Review of a minibinder against DNA polymerase III subunit delta

The starting design is a 63-residue minibinder that lays two helices across a mostly helical face of its target, DNA polymerase III subunit delta from Paenibacillaceae. All structures and binding outcomes here are predictions from a modelled interface, not measurements.

Target sequence: MSGRAAKQGRTLDRPAAEELIRRTGTEMGALSAETDKLCLHAGEGGTVTVAAVAELVPAGVEQSVFKLTEEIASLRTDKAIALYHDLLRRREEPIKLAALLVRQFRSMLYVKELGKQGYSPQQMTGQLGMHPYGVKVTAEQAKAFSIERLTALLGGLAELDYEMKTGRVDKTLGLELWLLRTGSGAGMKV

Starting design: DEEKKEKKENYIKLLKFLLDEFEYPLEGSINSNDEEIIEKDYQIAKFLIKMIPEVFKELHKLN

The predicted pose of the binder on its target:
């Protein structure tokens, strides 16, 4: 992002880069597209600020999934449920939300282990297709989860996905029940 | 020590493969109403999720 902006004669603040990641997610393609739009707005020699990101970059489903994982980390189940209901009102599909949660938890596992091995965010970029700032944000979030909890959450989401697609559970209710289970004393077992 | 470093790199590559493949079965099922495909993708996901902790165990042995 910062390097891409610099190639276009612009500057991207670190706070702006972090906010862009919160809104767009960590995928390099999506981040590159939003960076290009922000650079056009800033003009040649301009600085892309947090204010510009907030004005021009819509809060996507990726930002909401990021917030969901934060509420899950903190065991704030009531807030996770409220956020999920907001997403349903915006016509987000439960199966797609479950898939995005899988992607986030999967990314946390990878980044968490590589961080332990001493890999820098830059070293991870090519392997993950994830911007270095996205790696940093994901690594920070991952601190709130053990490997055991992340693996259990992924296993529960895989089972939920199967149940939704085979009609064993109502899709909307199924994801809500999964969220509730992440907040219980046995939150490792969804 | 070069052997240990190479072994770590191989397990890290395996971890990335397992994690990438985990998302792929679920994505495939989104685009299909065929229950046989959904079942196969689920069995693959279950296998992958069982292997991930084993790879972490091997990586921790090398630290």

On the binder's first helix, Leu15 and Leu19 rest against target Tyr110, Phe22 meets target Val102, Leu154 and Ala158, and Asp20 and Glu23 pair with target arginines. The second helix runs from target Tyr162 toward Ile147. Each trial mutates the template, the best design so far.

Trial 1 changes Tyr42 to Phe, and predicted affinity is essentially unchanged. Either ring, on the second helix, lies against target Ala158, Glu159 and Tyr162, so the hydroxyl appears dispensable. The template keeps Tyr42.

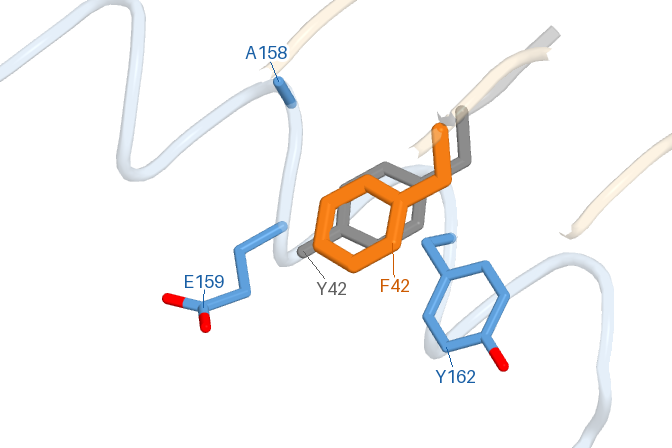
Binder Tyr42 to Phe beside target Ala158, Glu159 and Tyr162, with the old side chain gray, the new one orange and target residues blue. In every panel, a dashed line is a polar contact in that particular model; the discussion ignores those that don't recur across predictions.

Trial 2 changes Lys8 to Glu and Ser29 to Asp, and affinity is estimated to be lower than the template's. On the first helix, Glu8 touches target Gln117 without the lysine's hydrogen bond. Target Lys165 loses both its contact with binder position 29 and its hydrogen bond to the binder's Leu26 backbone. Either mutation could be responsible, and neither is kept.

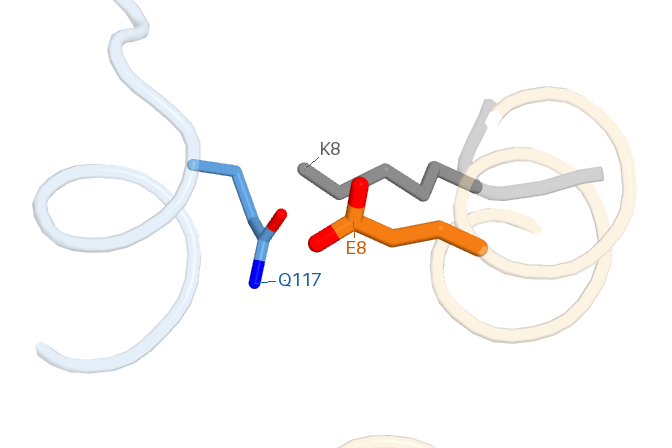
Binder Lys8 to Glu beside target Gln117.

In trial 3, Leu26 to Ile raises predicted binding. Leucine, late in the first helix, contacts target Val102, Asp161 and Lys165, whereas isoleucine meets target Lys96, Leu100 and Arg103. Binder Tyr24 moves onto target Ala99, Val102 and Asp161, so the gain may reflect a shifted pose more than a better local fit. Ile26 enters the template.

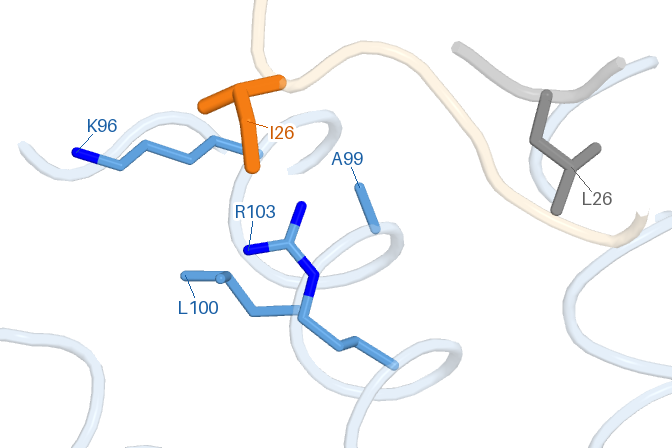
Binder Leu26 to Ile near target Lys96, Ala99, Leu100 and Arg103, with the old binder laid onto the new pose.

Trial 4 combines Ile26 to Ala, Ile30 to His and Asn63 to Ser, and the modelled bond with the target is weaker than the template's. Ala26 trades the isoleucine's contacts for target Val102 alone, His30 finds no steady partner, and terminal Ser63 hydrogen-bonds to target Gln117. Lost nonpolar bulk at position 26 is a plausible cause, though not isolated. The template stands.

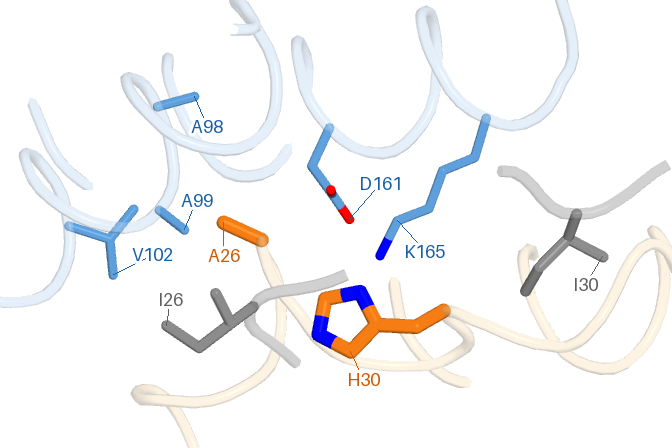
Binder Ile26 to Ala and Ile30 to His near target Ala99, Val102, Asp161 and Lys165, with the old binder laid onto the new pose.

Trial 5 changes Leu15 to Ile, Ser29 to Phe and Leu59 to Val, and predicted affinity is reduced. Ile15 loses the leucine's contact with target Tyr110 and only grazes Glu113. Val59 leaves target Glu113 for Gln117, while Phe29 merely brushes target Glu93. The leucines may reach this surface better than residues branched near the backbone, and all three mutations are dropped.

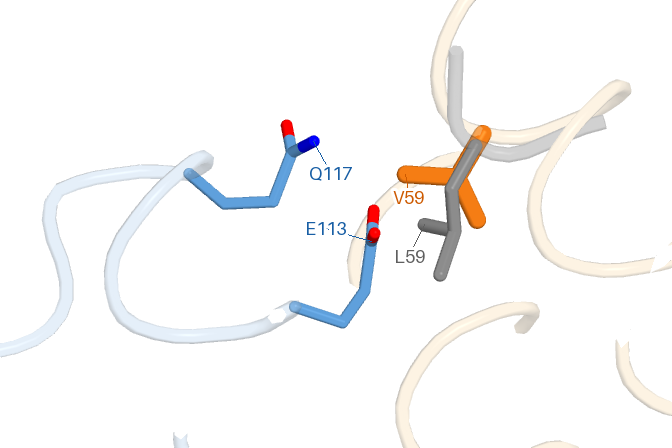
Binder Leu59 to Val beside target Glu113 and Gln117.

Trial 6 changes Tyr24 to Ile, Pro25 to Arg and Glu39 to Tyr, and estimated affinity is higher than the template's. Positions 24 and 25 come away from the target, while binder Asp20 regains its salt bridge to target Arg106 and binder Phe22 returns to target Val102. Tyr39 lies against target Tyr162 without the glutamate's hydrogen bond. Removing proline may steady the first helix, but the credit cannot be divided. All three mutations carry forward.

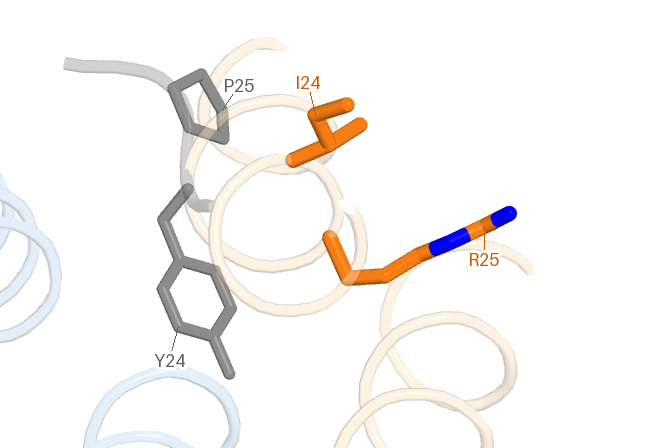
Binder Tyr24 to Ile and Pro25 to Arg, with the old binder laid onto the new pose and no target residue close enough to draw.

In trial 7, Ile26 to Leu with Tyr42 to His keeps predicted binding steady. Ile26 now sits against target Ala99, Val102, Ala158 and Asp161, and leucine retains all but Ala99. His42 stays against target Tyr162 and adds hydrogen bonds to target Glu159 and the Ala158 backbone, with no evident net benefit. Neither is adopted.

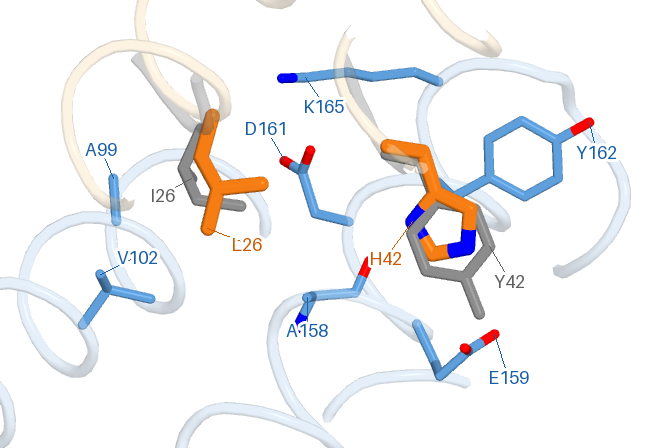
Binder Ile26 to Leu and Tyr42 to His among target Val102, Ala158, Glu159, Asp161 and Tyr162.

Trial 8 changes Lys8 to Arg and Phe56 to Arg, and the computed bond is stronger than the template's. Phe56, on the second helix, touches target Leu109, Glu113 and Ile147. Arg56 keeps the Ile147 contact and forms salt bridges with target Glu113 and Glu148, apparently outweighing repulsion from target Lys116. Position 8 only skims target Gln117 either way, so Arg56 is the likelier contributor, though untested alone. Both join the template.

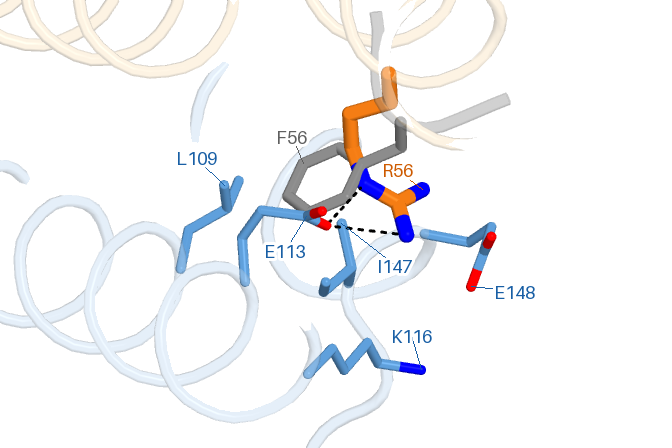
Binder Phe56 to Arg among target Leu109, Glu113, Lys116, Ile147 and Glu148.

Trial 9 combines Asn31 to Tyr, Tyr42 to His and Ile49 to Phe, and predicted affinity falls. Tyr31, in the loop, gains a hydrogen bond to target Glu93, while His42 loses target Ala158. Phe49 adds target Thr151 to the isoleucine's partners, Leu154 and Gly155, but binder Arg56 loses its bridge to target Glu148. The gains seemingly fail to cover the losses, and the template stands.

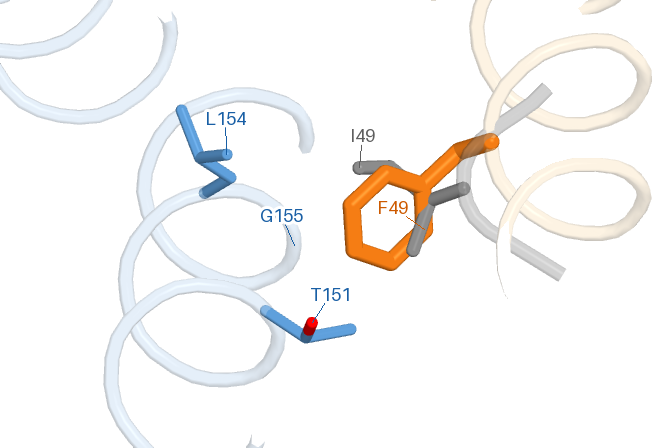
Binder Ile49 to Phe beside target Thr151, Leu154 and Gly155.

Trial 10 changes Phe22 to Tyr, Glu35 to Gln and Tyr42 to Asn, and estimated affinity is below the template's. Tyr22 keeps its packing and hydrogen-bonds to the target backbone at Leu154 and Ala158. Gln35 loosens from target Thr166, and Asn42 trades packing against target Ala158 and Glu159 for a hydrogen bond to the Ala158 backbone. Burying polar groups and losing a ring may cost more than these bonds repay. None is kept.

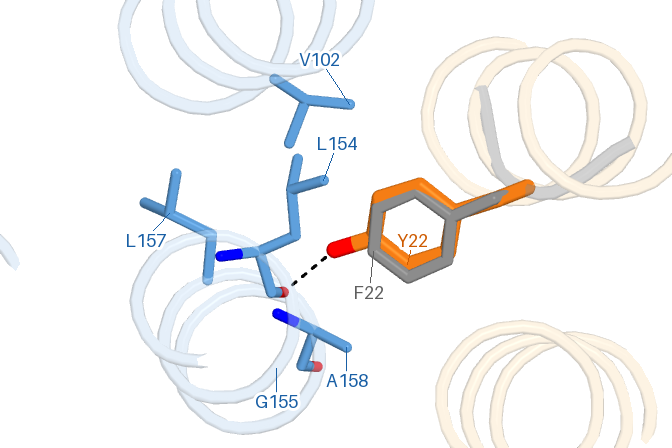
Binder Phe22 to Tyr among target Val102, Leu154 and Ala158.

In trial 11, Ile49 to Phe alone lowers predicted binding sharply. The ring again reaches target Thr151, and binder Arg56 again parts from target Glu148. Position 49 faces the target helix at Gly155, where a bulky ring may prop the helices apart. Ile49 stays.

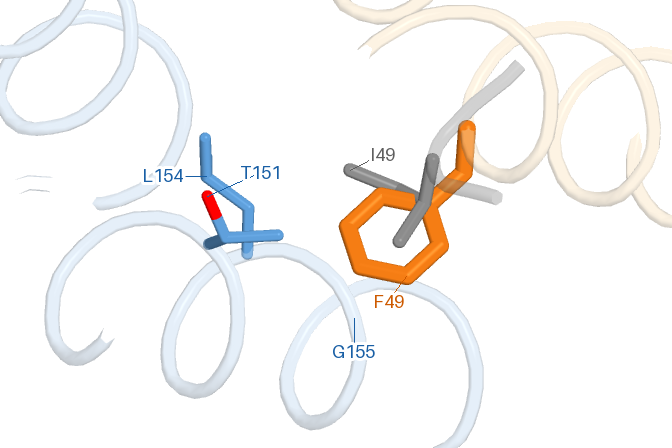
Binder Ile49 to Phe against target Thr151, Leu154 and Gly155.

Trial 12 pairs Asp20 to Asn with Ile49 to Phe, and the modelled bond is far weaker than the template's. Neutral Asn20 reduces the salt bridge with target Arg106 to a hydrogen bond. Phe49 repeats its earlier contacts and suffices for a large drop, obscuring any cost of Asn20. Both are discarded.

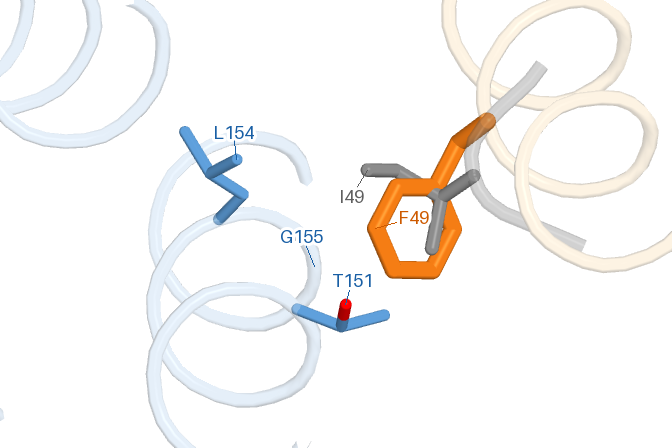
Binder Ile49 to Phe near target Thr151, Leu154 and Gly155.

Trial 13 pairs Ile26 to Leu with Ile49 to Phe, and predicted affinity is greatly reduced. Leu26 gives up only target Ala99, while the bridge from binder Arg56 to target Glu148 breaks again. Phe49 probably dominates, and the template is unchanged.

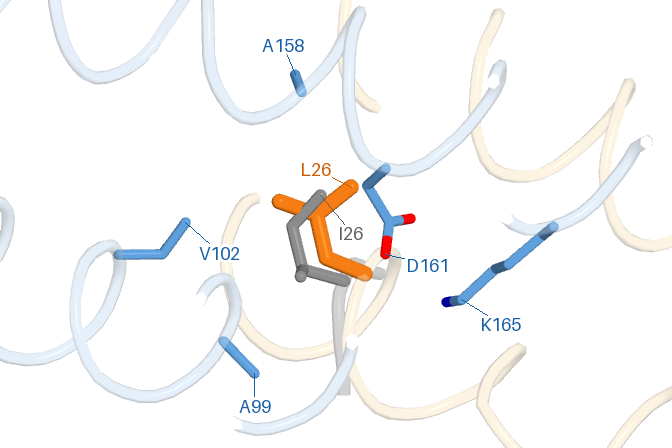
Binder Ile26 to Leu among target Ala99, Val102, Ala158, Asp161 and Lys165.

Trial 14 changes Leu15 to Phe, and estimated affinity is close to the template's. The ring keeps target Tyr110 and Glu113 and adds Leu109 and Leu114. The contacts do not explain why broader packing brings no gain. Leu15 stays.

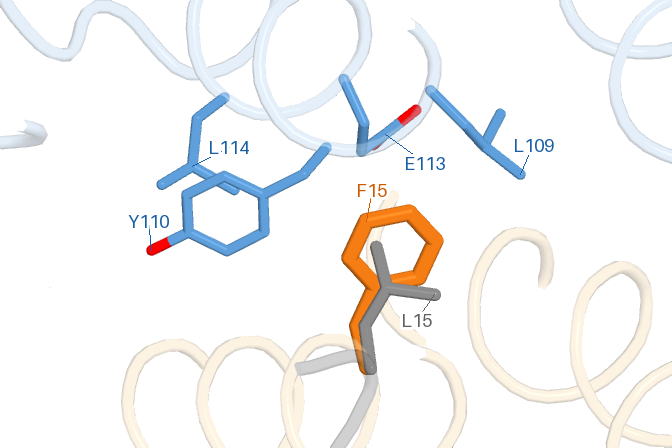
Binder Leu15 to Phe among target Leu109, Tyr110, Glu113 and Leu114.

In trial 15, Glu27 to Ala, Ile30 to Leu and Ile49 to Asn together hold predicted binding steady. Ala27 exchanges a salt bridge with target Arg103 for contact with target Ala99, and Leu30 leaves target Ile95. Asn49 replaces the isoleucine's packing with a hydrogen bond to the backbone of target Thr151, suggesting this site tolerates polarity better than bulk. None carries forward.

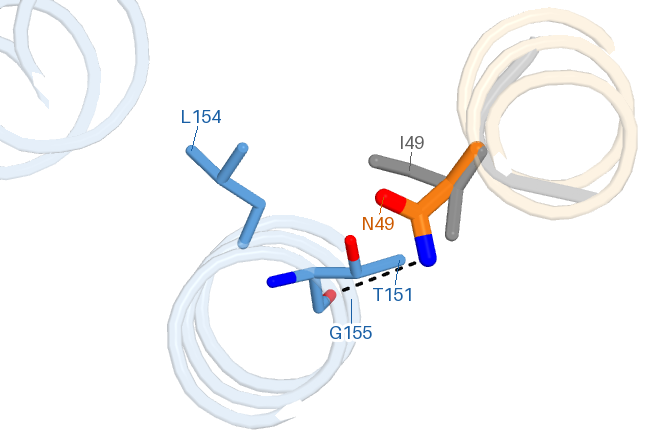
Binder Ile49 to Asn beside target Thr151, Leu154 and Gly155.

Trial 16 combines Ile26 to Leu, Glu27 to Val and Tyr39 to Glu, and the computed bond is about as strong as the template's. Leu26 keeps most contacts, Val27 loses the bridge to target Arg103, and Glu39 restores a hydrogen bond to target Tyr162. Binder Glu35 also pairs with target Arg168, so gains and losses may cancel. The template stands.

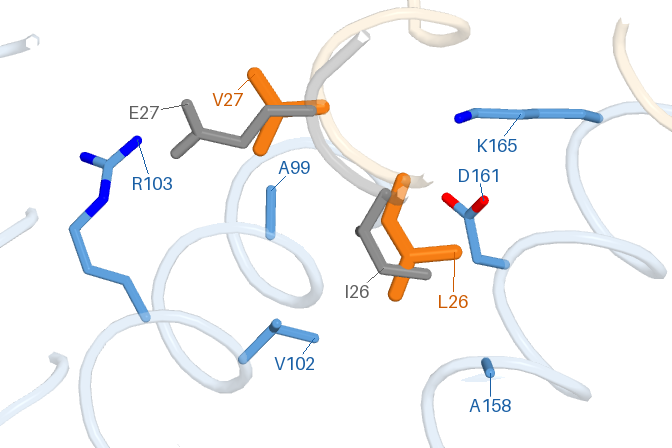
Binder Ile26 to Leu and Glu27 to Val near target Ala99, Val102, Arg103 and Asp161.

The best design is the template from trial 8, predicted to bind far better than the start. It carries Lys8 to Arg, Tyr24 to Ile, Pro25 to Arg, Leu26 to Ile, Glu39 to Tyr and Phe56 to Arg.

Final design: DEEKKEKRENYIKLLKFLLDEFEIRIEGSINSNDEEIIYKDYQIAKFLIKMIPEVRKELHKLN

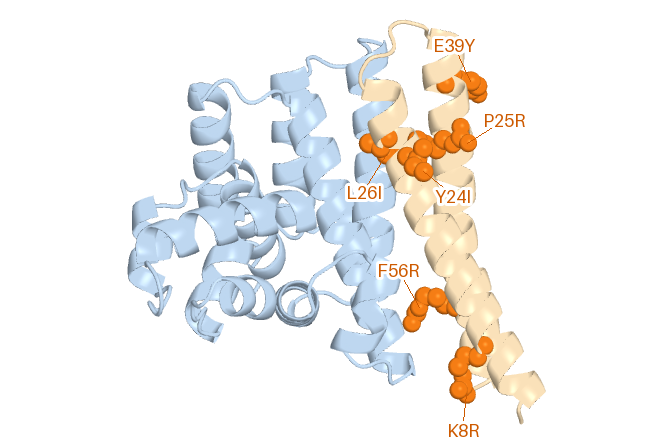
The whole final complex, with the target pale blue, the binder pale orange and side chains that differ from the start as orange spheres.

The predictions favor a binder with a nonpolar first-helix face: Leu or Phe at 15 and Leu19 against target Tyr110, with Phe22 and Ile or Leu at 26 against target Val102. Alongside it, the best design retains acidic Asp20 and Glu23 for the target's Arg103 and Arg106 patch, and has no proline at 25. On the second helix, the predictions favor a ring at 42 beside target Tyr162, a compact residue at 49 over target Gly155, and Arg56 between target Glu113 and Glu148. The clearest thing to avoid is Phe at 49. Binder Ile15, Tyr22, Ala26, Asn42 and Val59 are also suspect, though each appears only alongside other mutations.